Student: The target is an ANTAR domain-containing protein from Nitrospirota: MSNRPKDGQAEQDRMAANLRRGIELTELALALRLAVLRQRKPECTMKDVMHEIRLAKEQAWRPSRS

The starting antibody Fv is: VH: QVQLVQSGAEVKKPGSSVKVSCKASGGTFGQDAISWVRQAPGQGLEWMGWIVPLVNRKNYAQKFQGRVIITADESSNTAYMELNSLKSEDTAVYYCAKRSITVNLGEITLEFDPFPIWGQGTMVTVSS VL: DIVLTQTPLSLPVSLGDQASISCRSSQSLLDSNGNNRLHWYLQKPGQSPKLLIYKASNRDSGVPDRFSGSGSGTDFTLKISRVEAEDLGVYFCSQSYQPLHSTFGAGTKLELK

Co-folded model of the target and the binder:
């Protein structure tokens, strides 16, 4: 009688916590990159970080050609 | 080669506070995370919290929320952990540990150096 | 938080014995890149923990071949093929699946019979 079915609320709570952790890490990554850019160009904003991300994603979609 | 050098051992009375320092030597914090971990005599390791000094982002373990204050001074390459309202149960060796962080822009993820650099530990004894 | 359960908590051995230490995680430590974010440390009395094995199976520089790590997902094992006196101490597993929120097993004390 102690073998209870898996609690759907507990699983949803775990999934929500994992999502929150992922968002926090993404925000930390963006904040870190902005801080590094500002070491050389203090006027940099998040727009500059997002531009770098777009360029990095574009390069990842283009296979190297020798 | 960065080394972490911690402040010396302390003997404290219940109800008081302790502030342990952790200085990076041979380099700077750079893009690092500094964690604080303690170990009571004969017990395992207990994570207390972390700080990323470059962006002043910090987080505390729930057990220590309200009693711990973690700070950093980039100009002196020193991190601090202050624990307030000390009890005998807080008698432990307190360690700082450092990991480098790399940002992967393509995936917008963080990569952590798997090798924390540990300070030598600071014994804090709480007794009447 | 991710819970790491080590067994045994105490492991008495004779020098030259094989030793095996288990670490079980409350959730998978396998990341999207295929890395198991589980690490093994040895702590000797009065010293800070020292890394032995990272990402489940990779020996840190200078760690003897007699140490090996294995496992994936939730179940991990550290083996010592022939225990030497310098191997005595407390072994901890640790996870970095949750960055900056590392947790640790309770430790396994490797000691002489």
């Amino acid at each position: 009688m102690s073998n209870r079915p898996k609690d759907g609320q507990a699983e949803q709570d775990r999934m929500a916590a994992n999502l929150r952790r992922g968002i926090e890490l993404t925000e930390l990554a963006l904040a870190l990159r902005l801080a590094v850019l500002r070491q050389r160009k203090p006027e940099c904003t998040m727009k500059d970080v997002m531009h770098e991300i777009r360029l990095a994603k574009e390069q990842a979609w283009r296979p190297s050609r020798s | 080669q960065v080394q972490l050098v911690q402040s010396g051992a302390e003997v404290k009375k219940p109800g008081s506070s302790v502030k342990v320092s952790c200085k990076a030597s041979g380099g700077t914090f750079g893009q690092d995370a500094i964690s604080w971990v303690r170990q009571a005599p004969g017990q395992g390791l207990e994570w207390m919290g972390w700080i990323v000094p470059l962006v002043n982002r910090k987080n505390y373990a729930q057990k220590f929320q309200g009693r711990v204050i973690i700070t950093a001074d980039e100009s002196s390459n020193t991190a601090y952990m202050e624990l307030n309202s000390l009890k005998s149960e807080d008698t432990a060796v307190y360690y700082c540990a450092k990991r480098s962080i790399t940002v992967n822009l393509g995936e917008i993820t963080l990569e952590f150096d798997p090798f924390p650099i540990w300070g030598q530990g600071t014994m804090v004894t709480v007794s009447s | 938080d991710i819970v790491l359960t080590q067994t045994p908590l105490s492991l008495p051995v004779s020098l030259g014995d094989q030793a095996s230490i288990s670490c079980r995680s409350s959730q998978s430590l396998l990341d999207s890149n295929g890395n198991n974010r589980l690490h093994w440390y040895l702590q000797k009395p009065g010293q800070s923990p020292k890394l032995l094995i990272y990402k489940a199976s990779n020996r840190d520089s200078g760690v003897p071949d007699r140490f090996s790590g294995s496992g994936s997902g939730t179940d991990f094992t550290l083996k010592i093929s022939r225990v030497e006196a310098e191997d005595l101490g407390v072994y901890f597993c640790s996870q970095s699946y949750q960055p900056l929120h590392s947790t640790f097993g309770a430790g396994t004390k490797l000691e002489l019979k």

How does it sit?

Tutor: The structures are computed, and every effect on binding reflects a prediction model's judgment of the interface, not a measurement. HC and LC mark the antibody's heavy and light chains, each numbered sequentially. The HC loops cover a hydrophobic helical patch around target Leu28 and Leu32, with CDR-H3 reaching target Ile53. LC Pro99 rests against target Leu25.

Student: What do HC valine 52 to isoleucine and HC leucine 105 to glutamine do?

Tutor: Predicted binding stays about the same. HC Ile52 still meets target Leu28. HC Gln105 gives up packing against target Arg33 and Ile53 for a hydrogen bond to Glu52, perhaps an even trade. The starting design remains our template, the best so far.

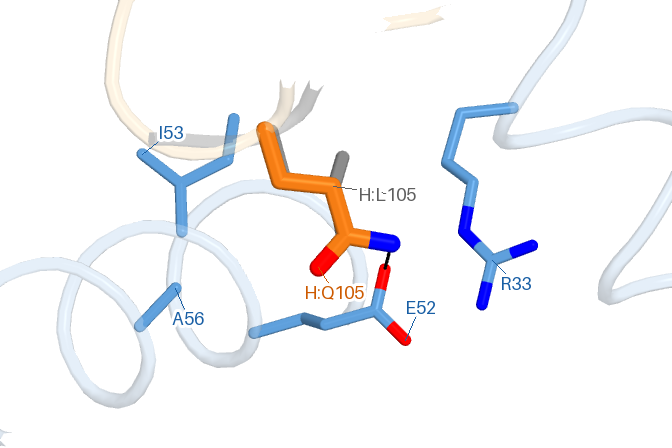
HC leucine 105 to glutamine, old side chain gray and new orange, with target Arg33, Glu52 and Ile53 in blue. Each close-up shows one of several predicted models, with close polar atoms joined by dashes; the text follows the consensus of the predictions, so the two can differ.

Student: And HC leucine 54 to tryptophan with HC isoleucine 101 to arginine?

Tutor: The pair is predicted to impair binding. HC Trp54 reaches further, to target Val36 and Gln39, but HC Arg101 only grazes Leu32, where isoleucine packs, and HC Val103 loses its contacts. A charge may suit this oily patch poorly.

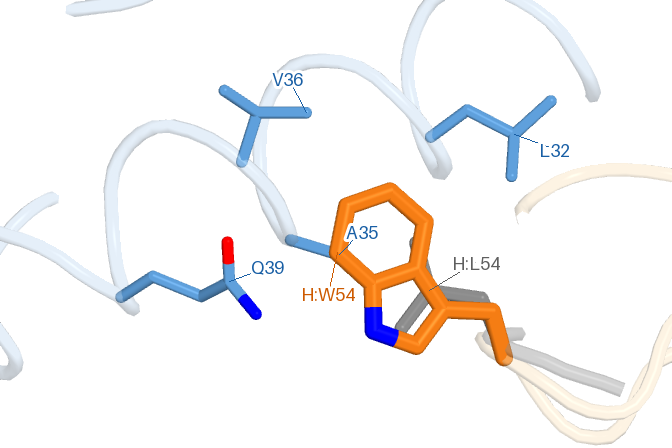
HC leucine 54 to tryptophan, beside target Leu32, Ala35, Val36 and Gln39.

Student: HC glycine 106 to tyrosine?

Tutor: This mutant is more likely to bind, by the model, and becomes the template. Glycine hardly reaches the target, whereas tyrosine lies against target Lys57 and Ala60, with a backbone hydrogen bond to Lys57. HC Ile108 gains one to target Thr26, so the ring may help seat CDR-H3.

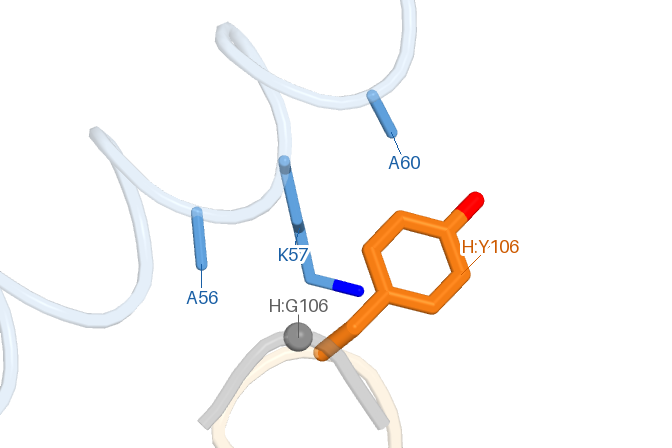
HC glycine 106 to tyrosine, near target Ala56, Lys57 and Ala60.

Student: What about HC threonine 109 to serine with LC leucine 100 to arginine?

Tutor: The prediction hardly moves. HC position 109 is marginal either way. LC Arg100 makes new contact with target Arg21 but brings like charges together, and HC Ile108 loses its hydrogen bond.

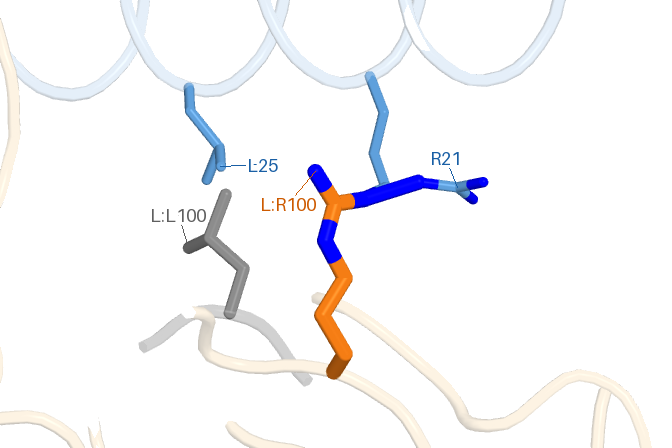
LC leucine 100 to arginine, near target Arg21 and Leu25, with the old binder overlaid on the new pose.

Student: HC leucine 54 to alanine?

Tutor: That is a predicted loss. Leucine in this CDR-H2 position leans on target Leu32 and Ala35, which alanine seems too short to reach. New packing by LC Leu100 does not make up for it.

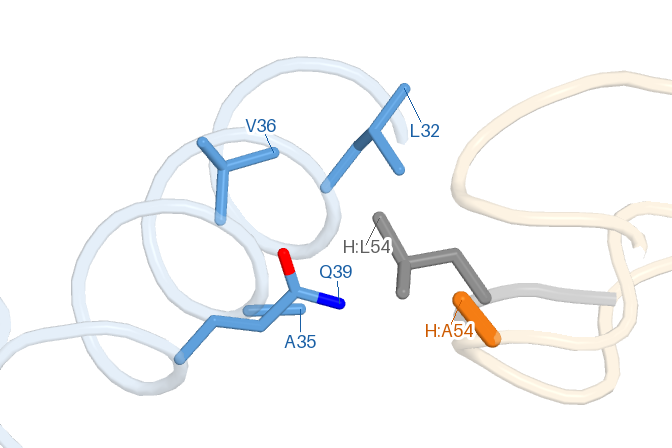
HC leucine 54 to alanine, with target Leu32 and Ala35.

Student: LC serine 32 to leucine plus LC glutamine 98 to aspartate?

Tutor: Modelled binding is essentially unchanged. LC position 32 has no lasting contact either way. LC Asp98 turns a faint touch on target Arg21 into a salt bridge, so the contacts leave the flat result unexplained.

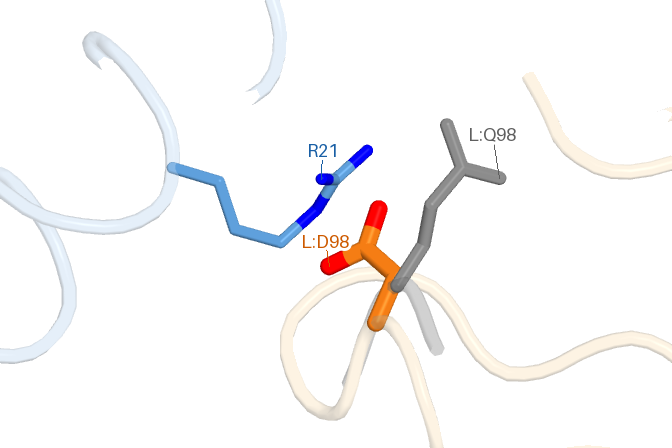
LC glutamine 98 to aspartate, beside target Arg21.

Student: How about HC glutamine 31 to leucine and HC valine 55 to isoleucine?

Tutor: Together they are predicted to improve binding, and both enter the template. HC Ile55 keeps valine's contacts with target Ala31 and Leu32, while HC Leu31 touches Leu32 and Val36 less than glutamine does. Elsewhere, HC packing shifts, LC Asp31 forms a salt bridge with target Arg21, and LC Ser28 meets target Arg14. The gain may come from this reseating, but neither mutation can be credited alone.

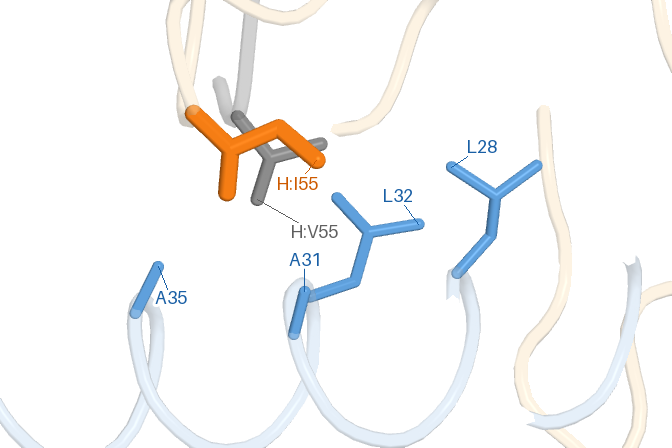
HC valine 55 to isoleucine, near target Ala31 and Leu32.

Student: LC arginine 37 to tyrosine?

Tutor: The model sees no real difference. Tyrosine packs against target Arg21 and removes a positive charge beside it, which suggests that repulsion costs little here.

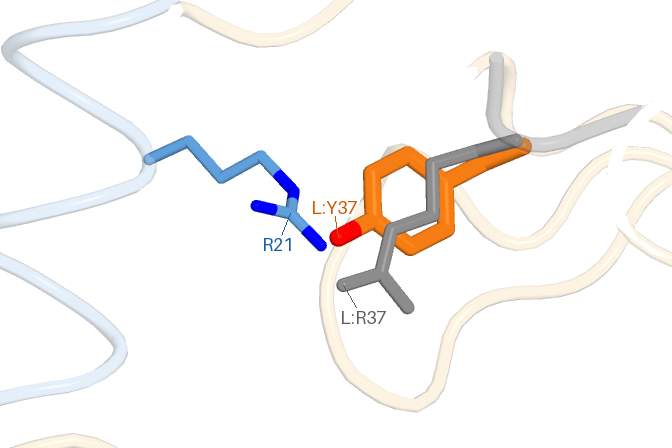
LC arginine 37 to tyrosine, next to target Arg21.

Student: And HC isoleucine 55 back to valine, with LC aspartate 31 to alanine?

Tutor: By the model, this mutant is less likely to bind. HC Val55 still covers target Ala31 and Leu32, but LC Ala31 cannot pair with target Arg21, and LC contacts with target Arg14 and Ala17 also go. The missing salt bridge is a plausible cause, though it is not isolated.

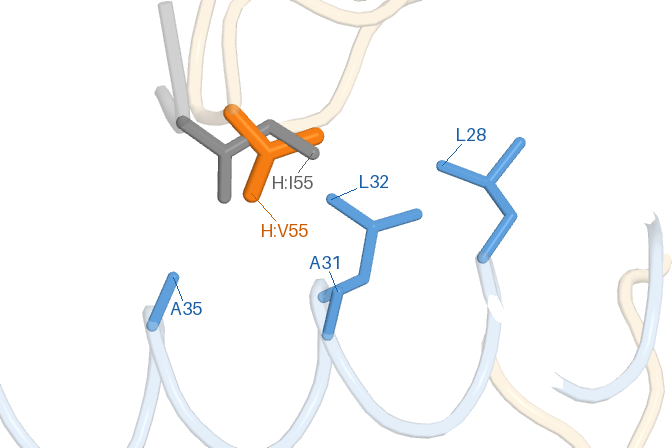
HC isoleucine 55 to valine, near target Ala31 and Leu32.

Student: HC leucine 54 to tryptophan, now with HC phenylalanine 112 to valine?

Tutor: The predicted loss is large. HC Trp54 trades target Ala35 for Val36, HC Val112 loses phenylalanine's light touch on target Leu25, and the LC Asp31 salt bridge breaks. Both tryptophan mutants fare worse, hinting at excess bulk, but each carries a second mutation.

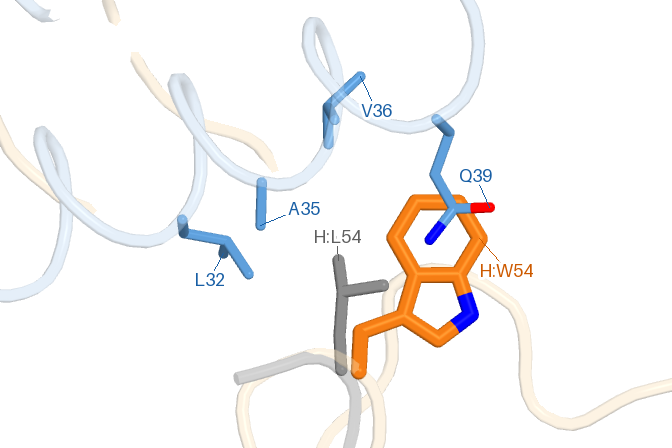
HC leucine 54 to tryptophan, with target Ala35, Val36 and Gln39.

Student: What of HC leucine 31 to phenylalanine and LC leucine 100 to serine?

Tutor: They are predicted to impair binding. HC Phe31 packs more fully against target Leu32 and Val36, and LC position 100 stays peripheral. However, LC Ser28 and LC Asp31 lose their partners, which may outweigh the local packing.

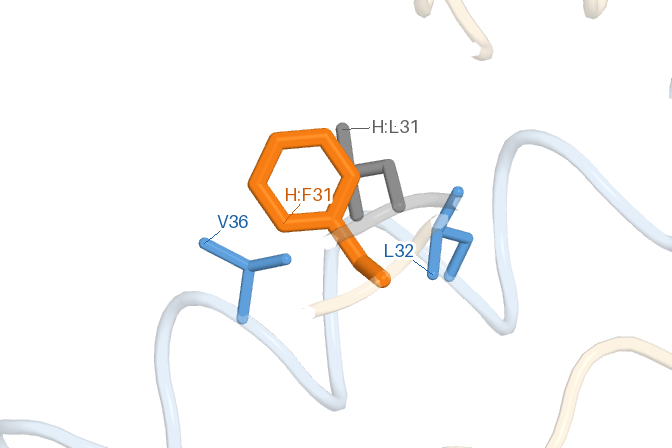
HC leucine 31 to phenylalanine, beside target Leu32 and Val36.

Student: HC arginine 57 to leucine with LC proline 99 to tyrosine?

Tutor: Binding becomes less likely, by the model. HC Leu57 retains target Leu28, but where LC proline meets target Arg21, Glu24 and Leu25, tyrosine keeps only Leu25. Proline's rigid ring may shape CDR-L3, though losing the arginine could also matter.

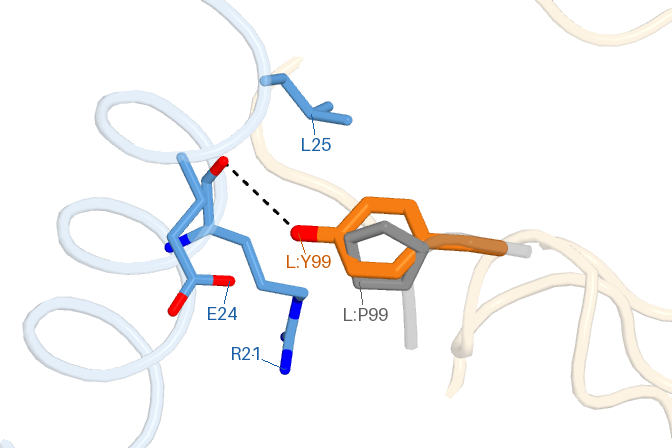
LC proline 99 to tyrosine, near target Arg21, Glu24 and Leu25.

Student: HC valine 52 to tyrosine?

Tutor: This is predicted to impair binding severely. Tyrosine presses on target Leu32, which valine only brushes, while HC Ile101 loses that residue and the LC Asp31 salt bridge disappears. Since isoleucine is tolerated here, the ring probably crowds its neighbours.

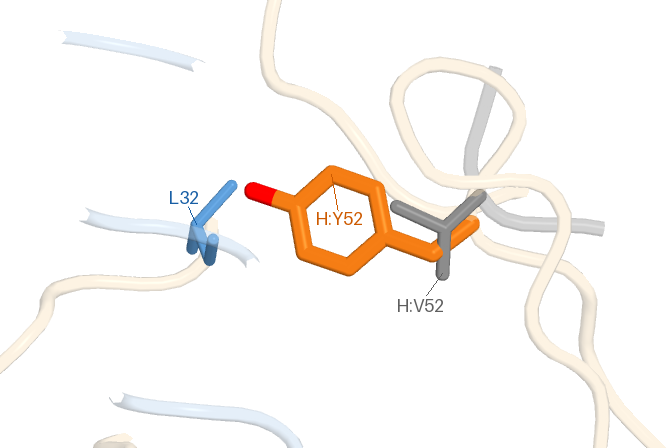
HC valine 52 to tyrosine, beside target Leu32.

Student: And HC valine 103 to isoleucine with HC isoleucine 108 to valine?

Tutor: The pair gives a predicted gain and joins the template. HC Ile103 keeps target Leu32 and exchanges Ala29 for Arg33. The smaller HC Val108 preserves the backbone hydrogen bond to target Thr26 and the packing against Thr26, Leu30 and Ile53. HC Leu54 also regains target Leu32. Redistributing bulk within CDR-H3 may improve its fit.

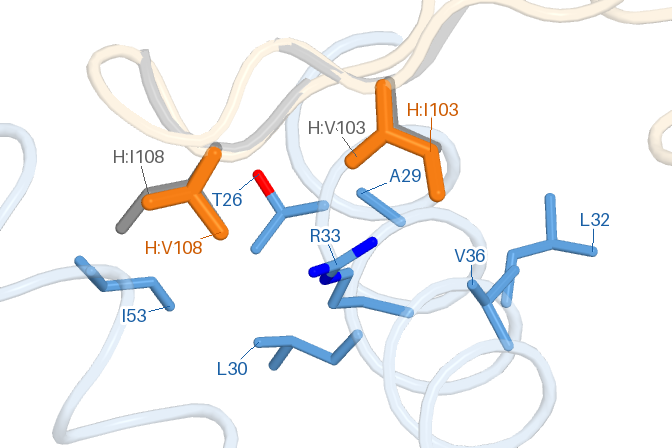
HC valine 103 to isoleucine and isoleucine 108 to valine, among target Thr26, Leu30, Leu32, Arg33 and Ile53.

Student: HC leucine 31 to threonine plus HC valine 52 to isoleucine?

Tutor: Predicted binding holds level. HC Thr31 only skims target Leu32 and Val36, where the template's leucine now packs, and HC Ile52 stays at the fringe of Leu32, like valine.

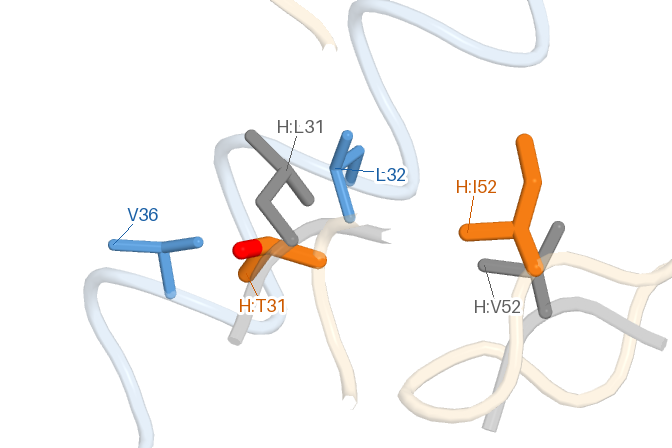
HC leucine 31 to threonine and valine 52 to isoleucine, near target Leu32 and Val36.

Student: HC leucine 31 to threonine alone?

Tutor: Again, the model finds little change. The same packing against target Leu32 and Val36 loosens, so this CDR-H1 contact appears dispensable.

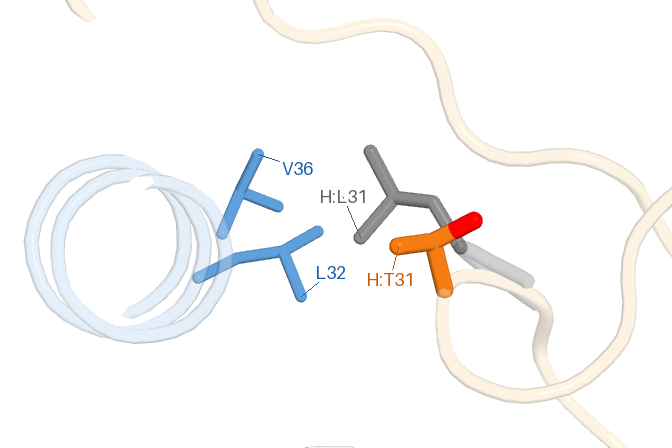
HC leucine 31 to threonine, with target Leu32 and Val36.

Student: LC leucine 30 to phenylalanine?

Tutor: It is predicted to be neutral. A glancing contact with target Asn18 becomes a backbone hydrogen bond, apparently too little to matter at this edge.

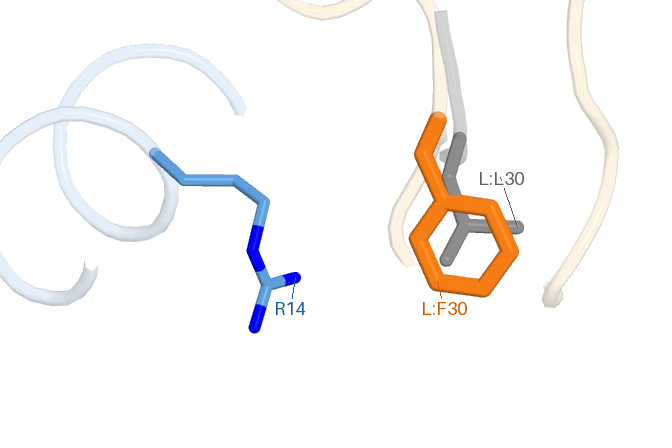
LC leucine 30 to phenylalanine, shown with target Arg14.

Student: Which design is best overall?

Tutor: The current template, which is far more likely to bind than the start, by the model, and has a confidently predicted interface. It carries HC Leu31, Ile55, Ile103, Tyr106 and Val108: VH: QVQLVQSGAEVKKPGSSVKVSCKASGGTFGLDAISWVRQAPGQGLEWMGWIVPLINRKNYAQKFQGRVIITADESSNTAYMELNSLKSEDTAVYYCAKRSITINLYEVTLEFDPFPIWGQGTMVTVSS VL: DIVLTQTPLSLPVSLGDQASISCRSSQSLLDSNGNNRLHWYLQKPGQSPKLLIYKASNRDSGVPDRFSGSGSGTDFTLKISRVEAEDLGVYFCSQSYQPLHSTFGAGTKLELK

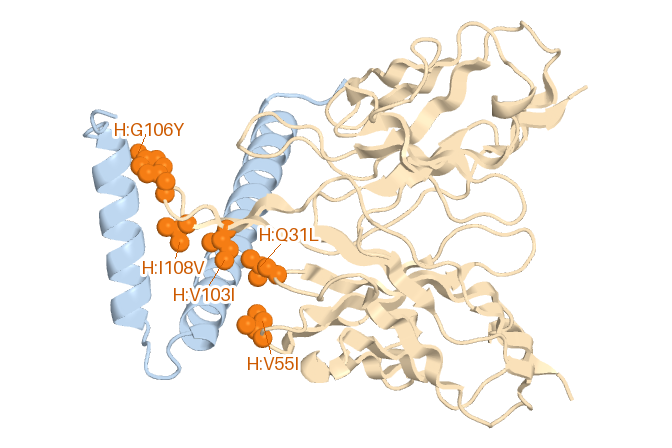
The final complex, target pale blue and binder pale orange, with side chains that differ from the start as orange spheres.

Student: What does this target want from a binder?

Tutor: The predictions favor medium-sized aliphatic side chains at HC positions 54, 55, 101, 103 and 110, surrounding target Leu32. They also favor a compact branched residue at HC 108, by target Thr26, and tyrosine at HC 106, against target Lys57 and Ala60. At the polar end, the favored arrangement has LC Asp31 paired with target Arg21, LC Pro99 packed alongside, and LC Tyr97 hydrogen-bonded to target Ala17 and Asn18.

They disfavor shrinking HC 54 to alanine or placing tyrosine at HC 52. Less certainly, since the mutations come in pairs, they disfavor a charge at HC 101 and aromatic rings at HC 31, HC 54 or LC 99. Extra local packing seems a poor trade when it loosens the light chain's modelled hold on the target.